Interviewer: The target is a histidine kinase from Bacteroidota, possibly just one domain of it: MSKLGPIIIVEDDPDDQEIIKEIFQNLQIKNQVLLFENGVPALEYLIATSEQMFLILCDVNMPGMNGLELRRQVDKNRELKLKSIPFVFLTTAASGKIVKEAYEMSVQGFFQKPSSFKEFESLIKSIYDYWQQCRHPNN

The starting minibinder is: SLSGAEREAEAIRELNQRMLDLLQQTFERVIAGIDDEEDREELRQAHQKLQQDYKDLAREFLAELQ

This is the structural model for those sequences.
């Protein structure tokens, strides 16, 4: 993980994409933000890039390659696994099976998306500040 | 007044506690929606593991400040 590296956002809902963009602007987060609509283009970017990422924020429920499958693909890829990029799940609502699988895969966080903008902004700030303050092997 | 390293350590502890509180809030909402007791117990164990992983990460980060 690199504290100055890009932040990968994997989110299929255009309203949530716009909310997240506004939150990052309000928090004055300077990291490059890369938005993907599902796991396929996100995984393709992660495999192709030579940049060290700061953080992945990924919705669990998405059409196409969902967040669980993206996490599995990252774990299977030796080079991505060695980069030790924090992978944090965000979810709106989830069924028991999907939630259980997400918990079993989650090392760096699993959080419910708040319904209010202020609470969502506070959650994002907490996640960002946590990983910015903590030392990581690839800093 | 705290040293620079002591201020960084305090910030790590505060942020770690906030993350643990947020993880607990998510867990409480999720488990309320699960009817099967075996699934609930498996989720409790996974949640406890995640909490412990966060506590272990904080310990590692604090040790690196030394």
């Amino acid at each position: 993980m690199s504290k100055l590296g890009p932040i990968i956002i994997v989110e299929d809902d255009p309203d949530d994409q716009e909310i997240i963009k506004e939150i990052f602007q309000n928090l004055q987060i300077k990291n490059q933000v890369l938005l993907f609509e599902n796991g396929v283009p996100a995984l393709e970017y992660l495999i192709a890039t030579s940049e060290q990422m700061f953080l992945i924020l990924c919705d669990v429920n998405m059409p196409g390659m969902n967040g669980l499958e993206l996490r599995r693909q990252v774990d299977k890829n030796r080079e991505l696994k060695l980069k030790s990029i924090p992978f944090v799940f965000l979810t709106t609502a989830a069924s028991g099976k999907i939630v259980k699988e997400a918990y079993e895969m989650s090392v760096q966080g699993f959080f419910q998306k708040p319904s209010s903008f202020k609470e969502f902004e506070s959650l994002i700030k907490s996640i960002y500040d946590y990983w910015q303050q903590c030392r990581h092997p690839n800093n | 007044s705290l040293s620079g390293a002591e201020r960084e350590a305090e910030a790590i502890r505060e942020l770690n506690q906030r993350m643990l509180d947020l993880l607990q809030q998510t867990f409480e909402r999720v488990i309320a929606g699960i009817d099967d007791e075996e699934d609930r117990e498996e989720l409790r164990q996974a949640h406890q593991k995640l909490q412990q992983d966060y506590k272990d990460l904080a310990r590692e980060f604090l040790a690196e400040l030394q």

Designer: All structures and outcomes here come from comparing computer-predicted complexes, not from measurement.

Interviewer: The first step is I34Y, in the binder's loop, where isoleucine touches target G96. Is binding gained or reduced?

Designer: Gained, in the prediction, so it becomes the baseline. Y34 rests against target S95 and K100 and hydrogen-bonds to the backbone of G96 and K100. Tyrosine probably suits this spot by combining a broad ring with a polar tip.

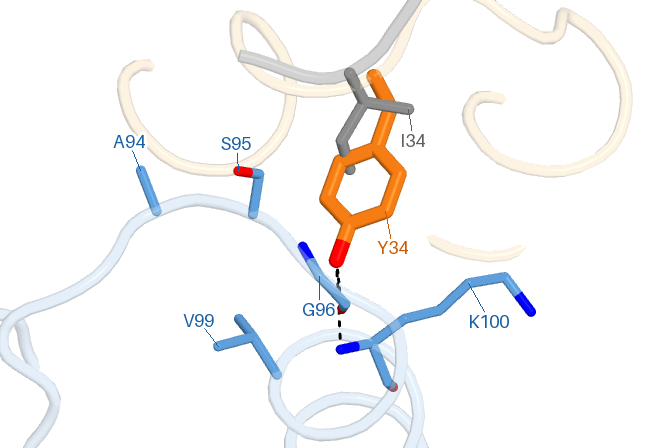
I34Y beside target S95, G96 and K100, with the old side chain gray, the new one orange and target residues blue. Each close-up shows one of several predicted models, with close polar atoms joined by dashes; the description keeps to bonds found in a majority of the models.

Interviewer: In the binder's second helix, D39 forms a salt bridge with target K100, and F61 touches target C134. Do D39Q and F61I together make it stickier?

Designer: No, it is predicted to be far less sticky, and both are dropped. I61 still meets C134, but Q39 has no stable contact, and binder Y34 loses its bond to K100. Removing the charge is a plausible cause, though the edits aren't separated.

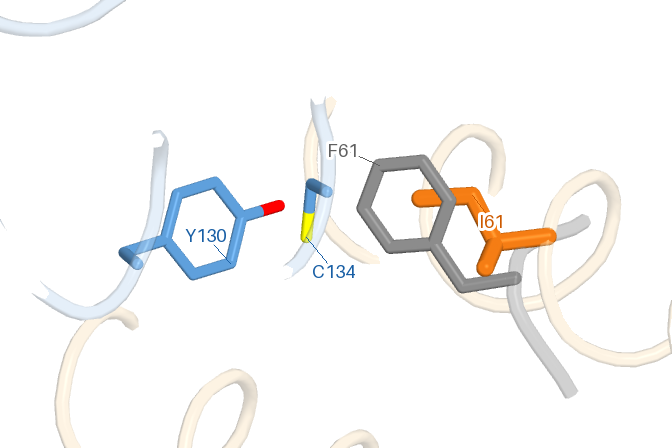
F61I near target Y130 and C134.

Interviewer: How do L57R and E64A, in that same helix, affect recognition? L57 lies against target Y130 and W131; E64 has no lasting contact.

Designer: Predicted recognition improves, and both join the baseline. R57 keeps those aromatic neighbours and adds a hydrogen bond to Y130, while A64 stays uninvolved. Arginine's long stem may replace leucine's packing while its tip bonds, but E64A could contribute too.

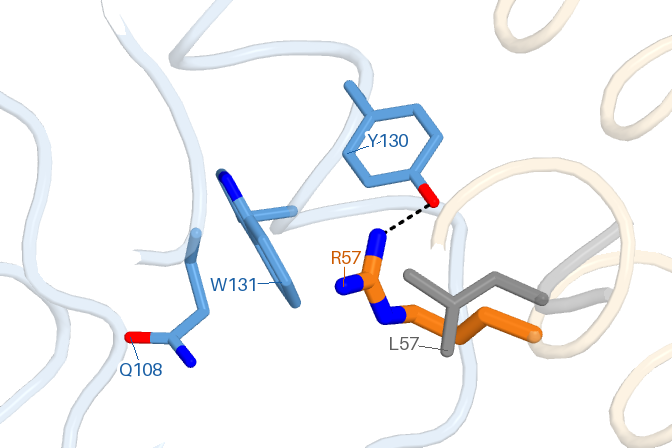
L57R beside target Q108, Y130 and W131.

Interviewer: Next come R18M, where the first helix touches target S126, and R57Y, replacing that new arginine. Is binding gained or reduced?

Designer: Sharply reduced, by the prediction, so the baseline stands. M18 only grazes S126. Y57 keeps target W131 and bonds to the backbone of V107, but leaves Y130. A rigid ring may fit here poorly, although either edit could be responsible.

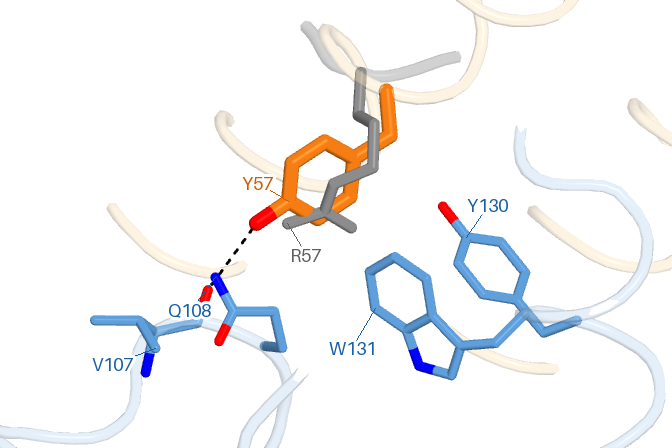
R57Y among target V107, Q108, Y130 and W131.

Interviewer: Binder R29 touches target Q112, while binder E42 pairs with target K100 but sits near the like-charged E104. Do R29Q and E42S make it stickier?

Designer: Yes, it is modelled as stickier, and both are kept. Q29 still touches Q112, and S42 hydrogen-bonds to E104. Trading repulsion for a hydrogen bond may outweigh the lost salt bridge, though R29Q's share is unknown.

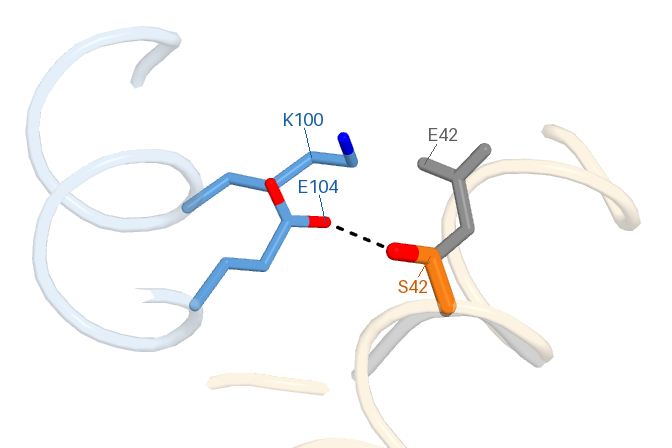
E42S near target K100 and E104.

Interviewer: Help me understand R18S with M19S. Binder R18 now just brushes target S126, while M19 nestles among target F111, S126, I127 and Y130.

Designer: Predicted recognition suffers badly, and neither is kept. The binder no longer has a reliable modelled position, so there are no new contacts to describe. Serine is probably too small and polar to fill methionine's hydrophobic site, but R18S may matter as well.

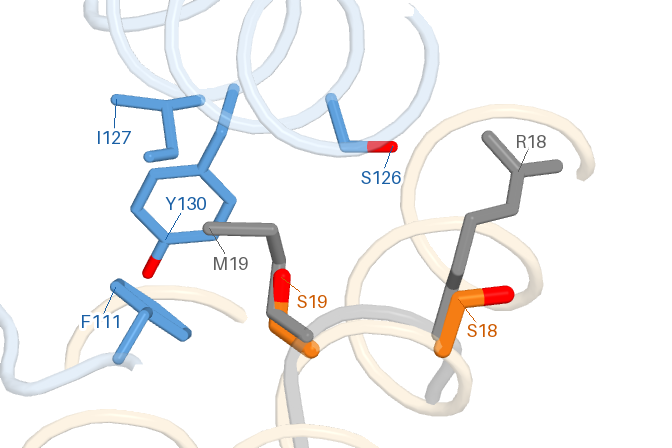
M19S and R18S, overlaid on the earlier design's pose, with target F111, S126, I127 and Y130.

Interviewer: R44, in the second helix, makes no consistent contact. Is binding gained or reduced with R44K?

Designer: Neither; predicted binding is about the same, and R44 stays. Lysine also fails to engage the target, and it preserves the charge.

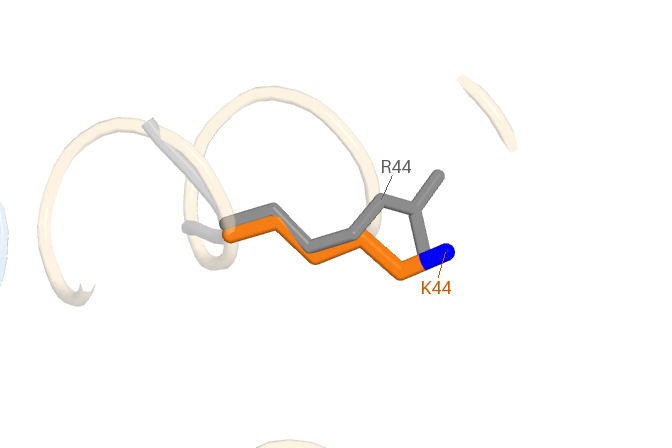
R44K, with no target residue near enough to show.

Interviewer: Binder R57 hydrogen-bonds to target Y130 and lies against it and W131. Does R57K make it stickier?

Designer: No, less sticky in the prediction, so arginine stays. K57 touches both rings and target C134 but lacks the hydrogen bond. This single edit suggests that positive charge isn't enough, and that arginine's reach and flat bonding tip matter.

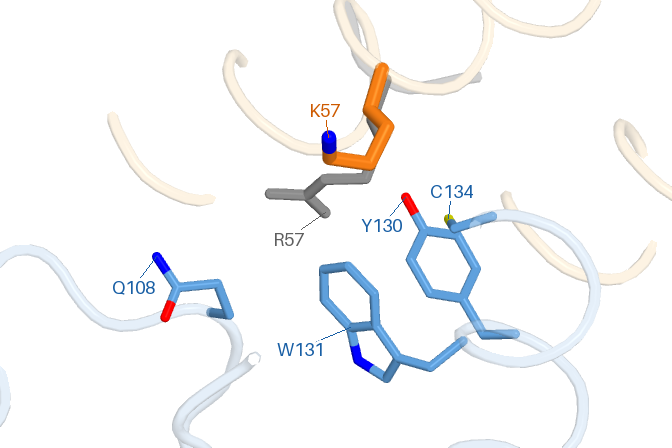
R57K with target Q108, Y130, W131 and C134.

Interviewer: What does L43I do for recognition? That second-helix leucine rests on target K100 and Y103.

Designer: Predicted recognition looks essentially the same, so L43 remains. Isoleucine touches the same residues, suggesting that either hydrophobic shape fits.

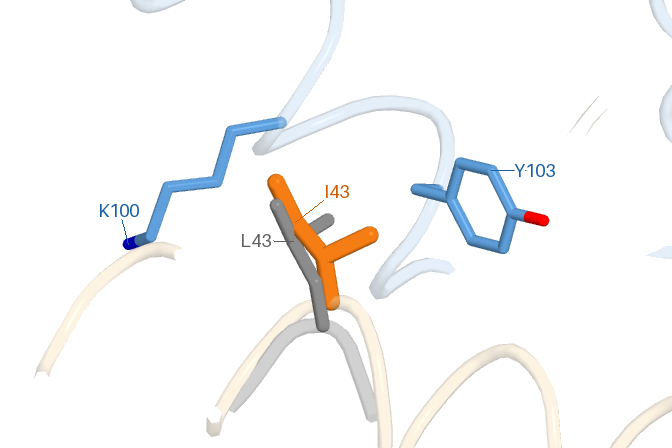
L43I against target K100 and Y103.

Interviewer: D36, in the binder's loop, has no stable partner on the target. Is binding gained or reduced with D36S?

Designer: Neither, as modelled, and the baseline is unchanged. S36 finds no partner either, so this charge seems dispensable.

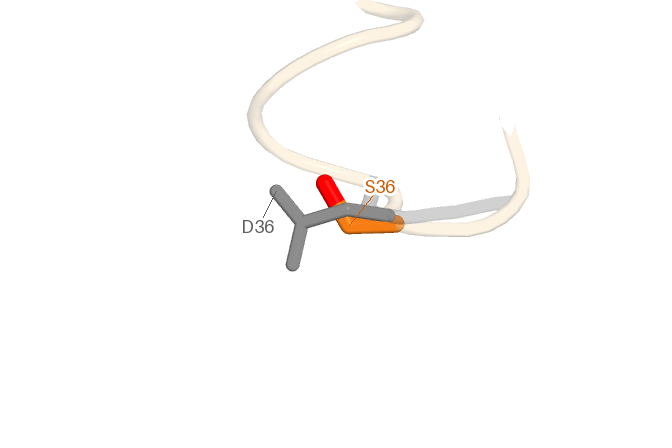
D36S, with no target residue within drawing range.

Interviewer: Does E60N make it stickier? E60, in the second helix, has no persistent target contact.

Designer: No, it is predicted to be about equally sticky, and isn't adopted. N60 is likewise unengaged, which probably explains why.

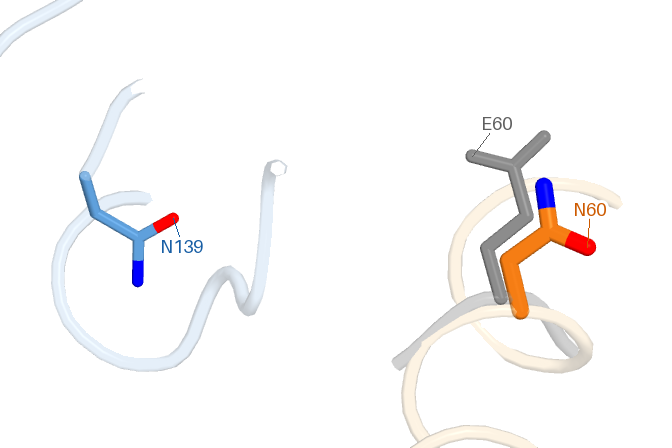
E60N near target N139.

Interviewer: Binder Y34 bonds to the target backbone at G96 and K100, and binder H47 stacks against and bonds to target Y103. How do Y34W and H47M affect recognition?

Designer: Predicted recognition suffers, and both are discarded. W34 touches G96 and K100, and M47 touches Y103, but their positions' hydrogen bonds are gone. Packing alone seems a poor substitute, though I can't divide the loss between the edits.

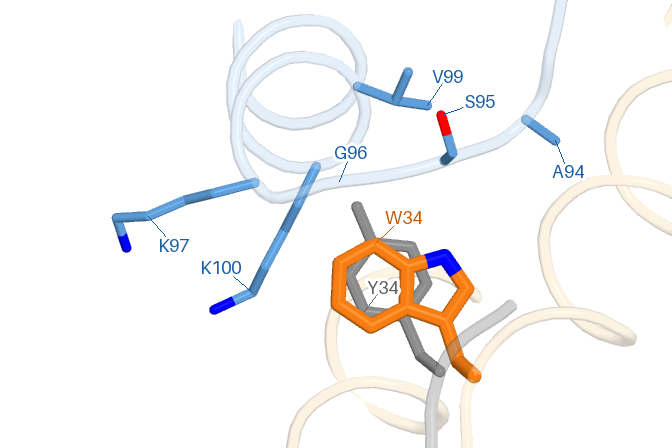
Y34W beside target S95, G96, K97 and K100.

Interviewer: N16, in the first helix, only skims target Y130. Is binding gained or reduced with N16T?

Designer: Gained, according to the prediction, and it enters the baseline. T16 also just skims Y130, so its own contacts don't explain this. Nearby, binder E8 now hydrogen-bonds to target Q133, binder L15 touches Q133, and binder I12 meets target C134. The helix may sit slightly differently.

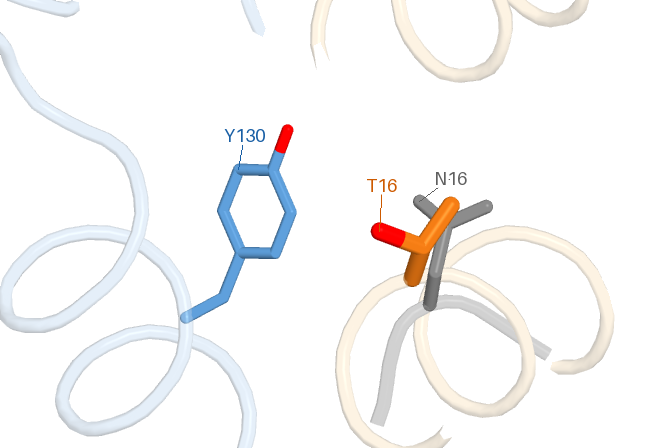
N16T beside target Y130.

Interviewer: Binder F61 now lies against target C134, R135 and H136. Does F61L make it stickier?

Designer: No, about equally sticky as computed, so F61 stays. L61 retains only C134, suggesting the ring's wider contacts add little. That also hints that D39Q drove the earlier loss, although leucine isn't isoleucine.

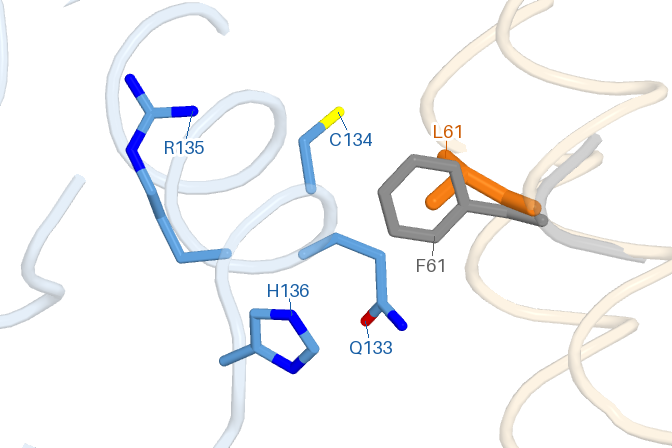
F61L with target Q133, C134, R135 and H136.

Interviewer: And recognition with T16L and Y54L? T16 grazes target Y130, while Y54, in the second helix, touches Y130 and bonds to the backbone of target Q108.

Designer: It suffers in the prediction, so neither carries forward. L16 still hardly meets Y130. L54 touches Y130 and W131, and its backbone bonds to Y130, but the Q108 bond disappears, as does binder R57's bond to Y130. Losing tyrosine's hydroxyl may disturb this network, though T16L also undoes an earlier favorable edit.

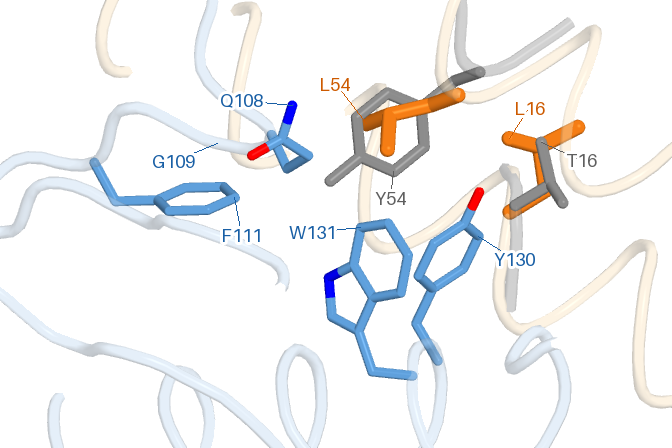
Y54L and T16L near target Q108, F111, Y130 and W131.

Interviewer: E8, early in the first helix, hydrogen-bonds to target Q133. Is binding gained or reduced with E8R?

Designer: Neither; predicted binding barely moves, and E8 stays. R8 bonds to Q133's side chain and backbone but approaches the positive target K3. Those effects may cancel.

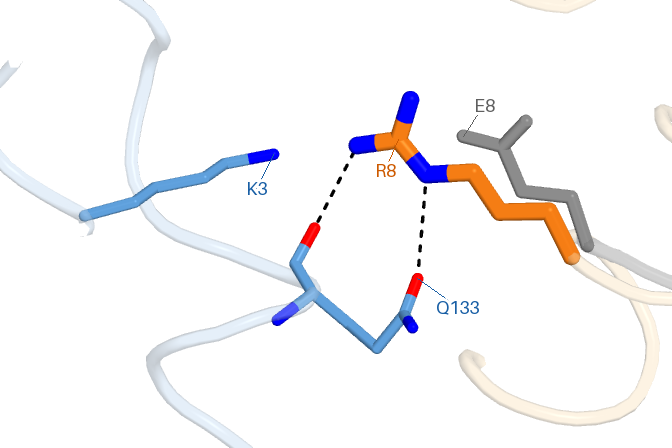
E8R near target K3 and Q133.

Interviewer: Which design comes out best overall?

Designer: The one carrying N16T, R29Q, I34Y, E42S, L57R and E64A. Its modelled interface is confident, and it is predicted to bind far better than the start: SLSGAEREAEAIRELTQRMLDLLQQTFEQVIAGYDDEEDRESLRQAHQKLQQDYKDRAREFLAALQ

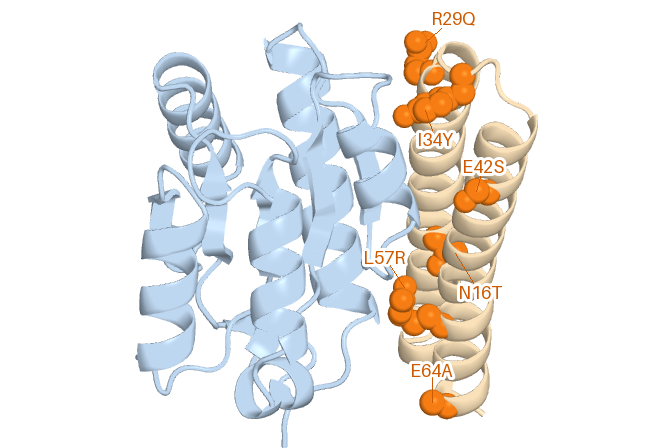
The final complex, with the target pale blue, the binder pale orange and side chains changed from the start as orange spheres.

Interviewer: What does this target want from a binder?

Designer: The predictions favor a hydrophobic first-helix face, with M19, L22 and L23 around target F111, and T26 bonding to the backbone of target Q112. Binder F27, V30, L43 and H47 gather around target Y103. Several of these positions are never edited, so their roles rest on contacts alone.

Around that core, they favor side chains that both pack and hydrogen-bond: tyrosine at binder 34 and arginine at 57, and probably histidine at 47 and tyrosine at 54. They also lean toward an acid at 39 for target K100, a small neutral residue at 42 near target E104, and threonine over asparagine at 16.

They disfavor shrinking binder 18 and 19 together to serine, putting lysine at 57, and trading those hydrogen bonds for packing alone. Binder positions 8, 36, 43, 44, 60 and 61 tolerate the substitutions tried, with no predicted gain.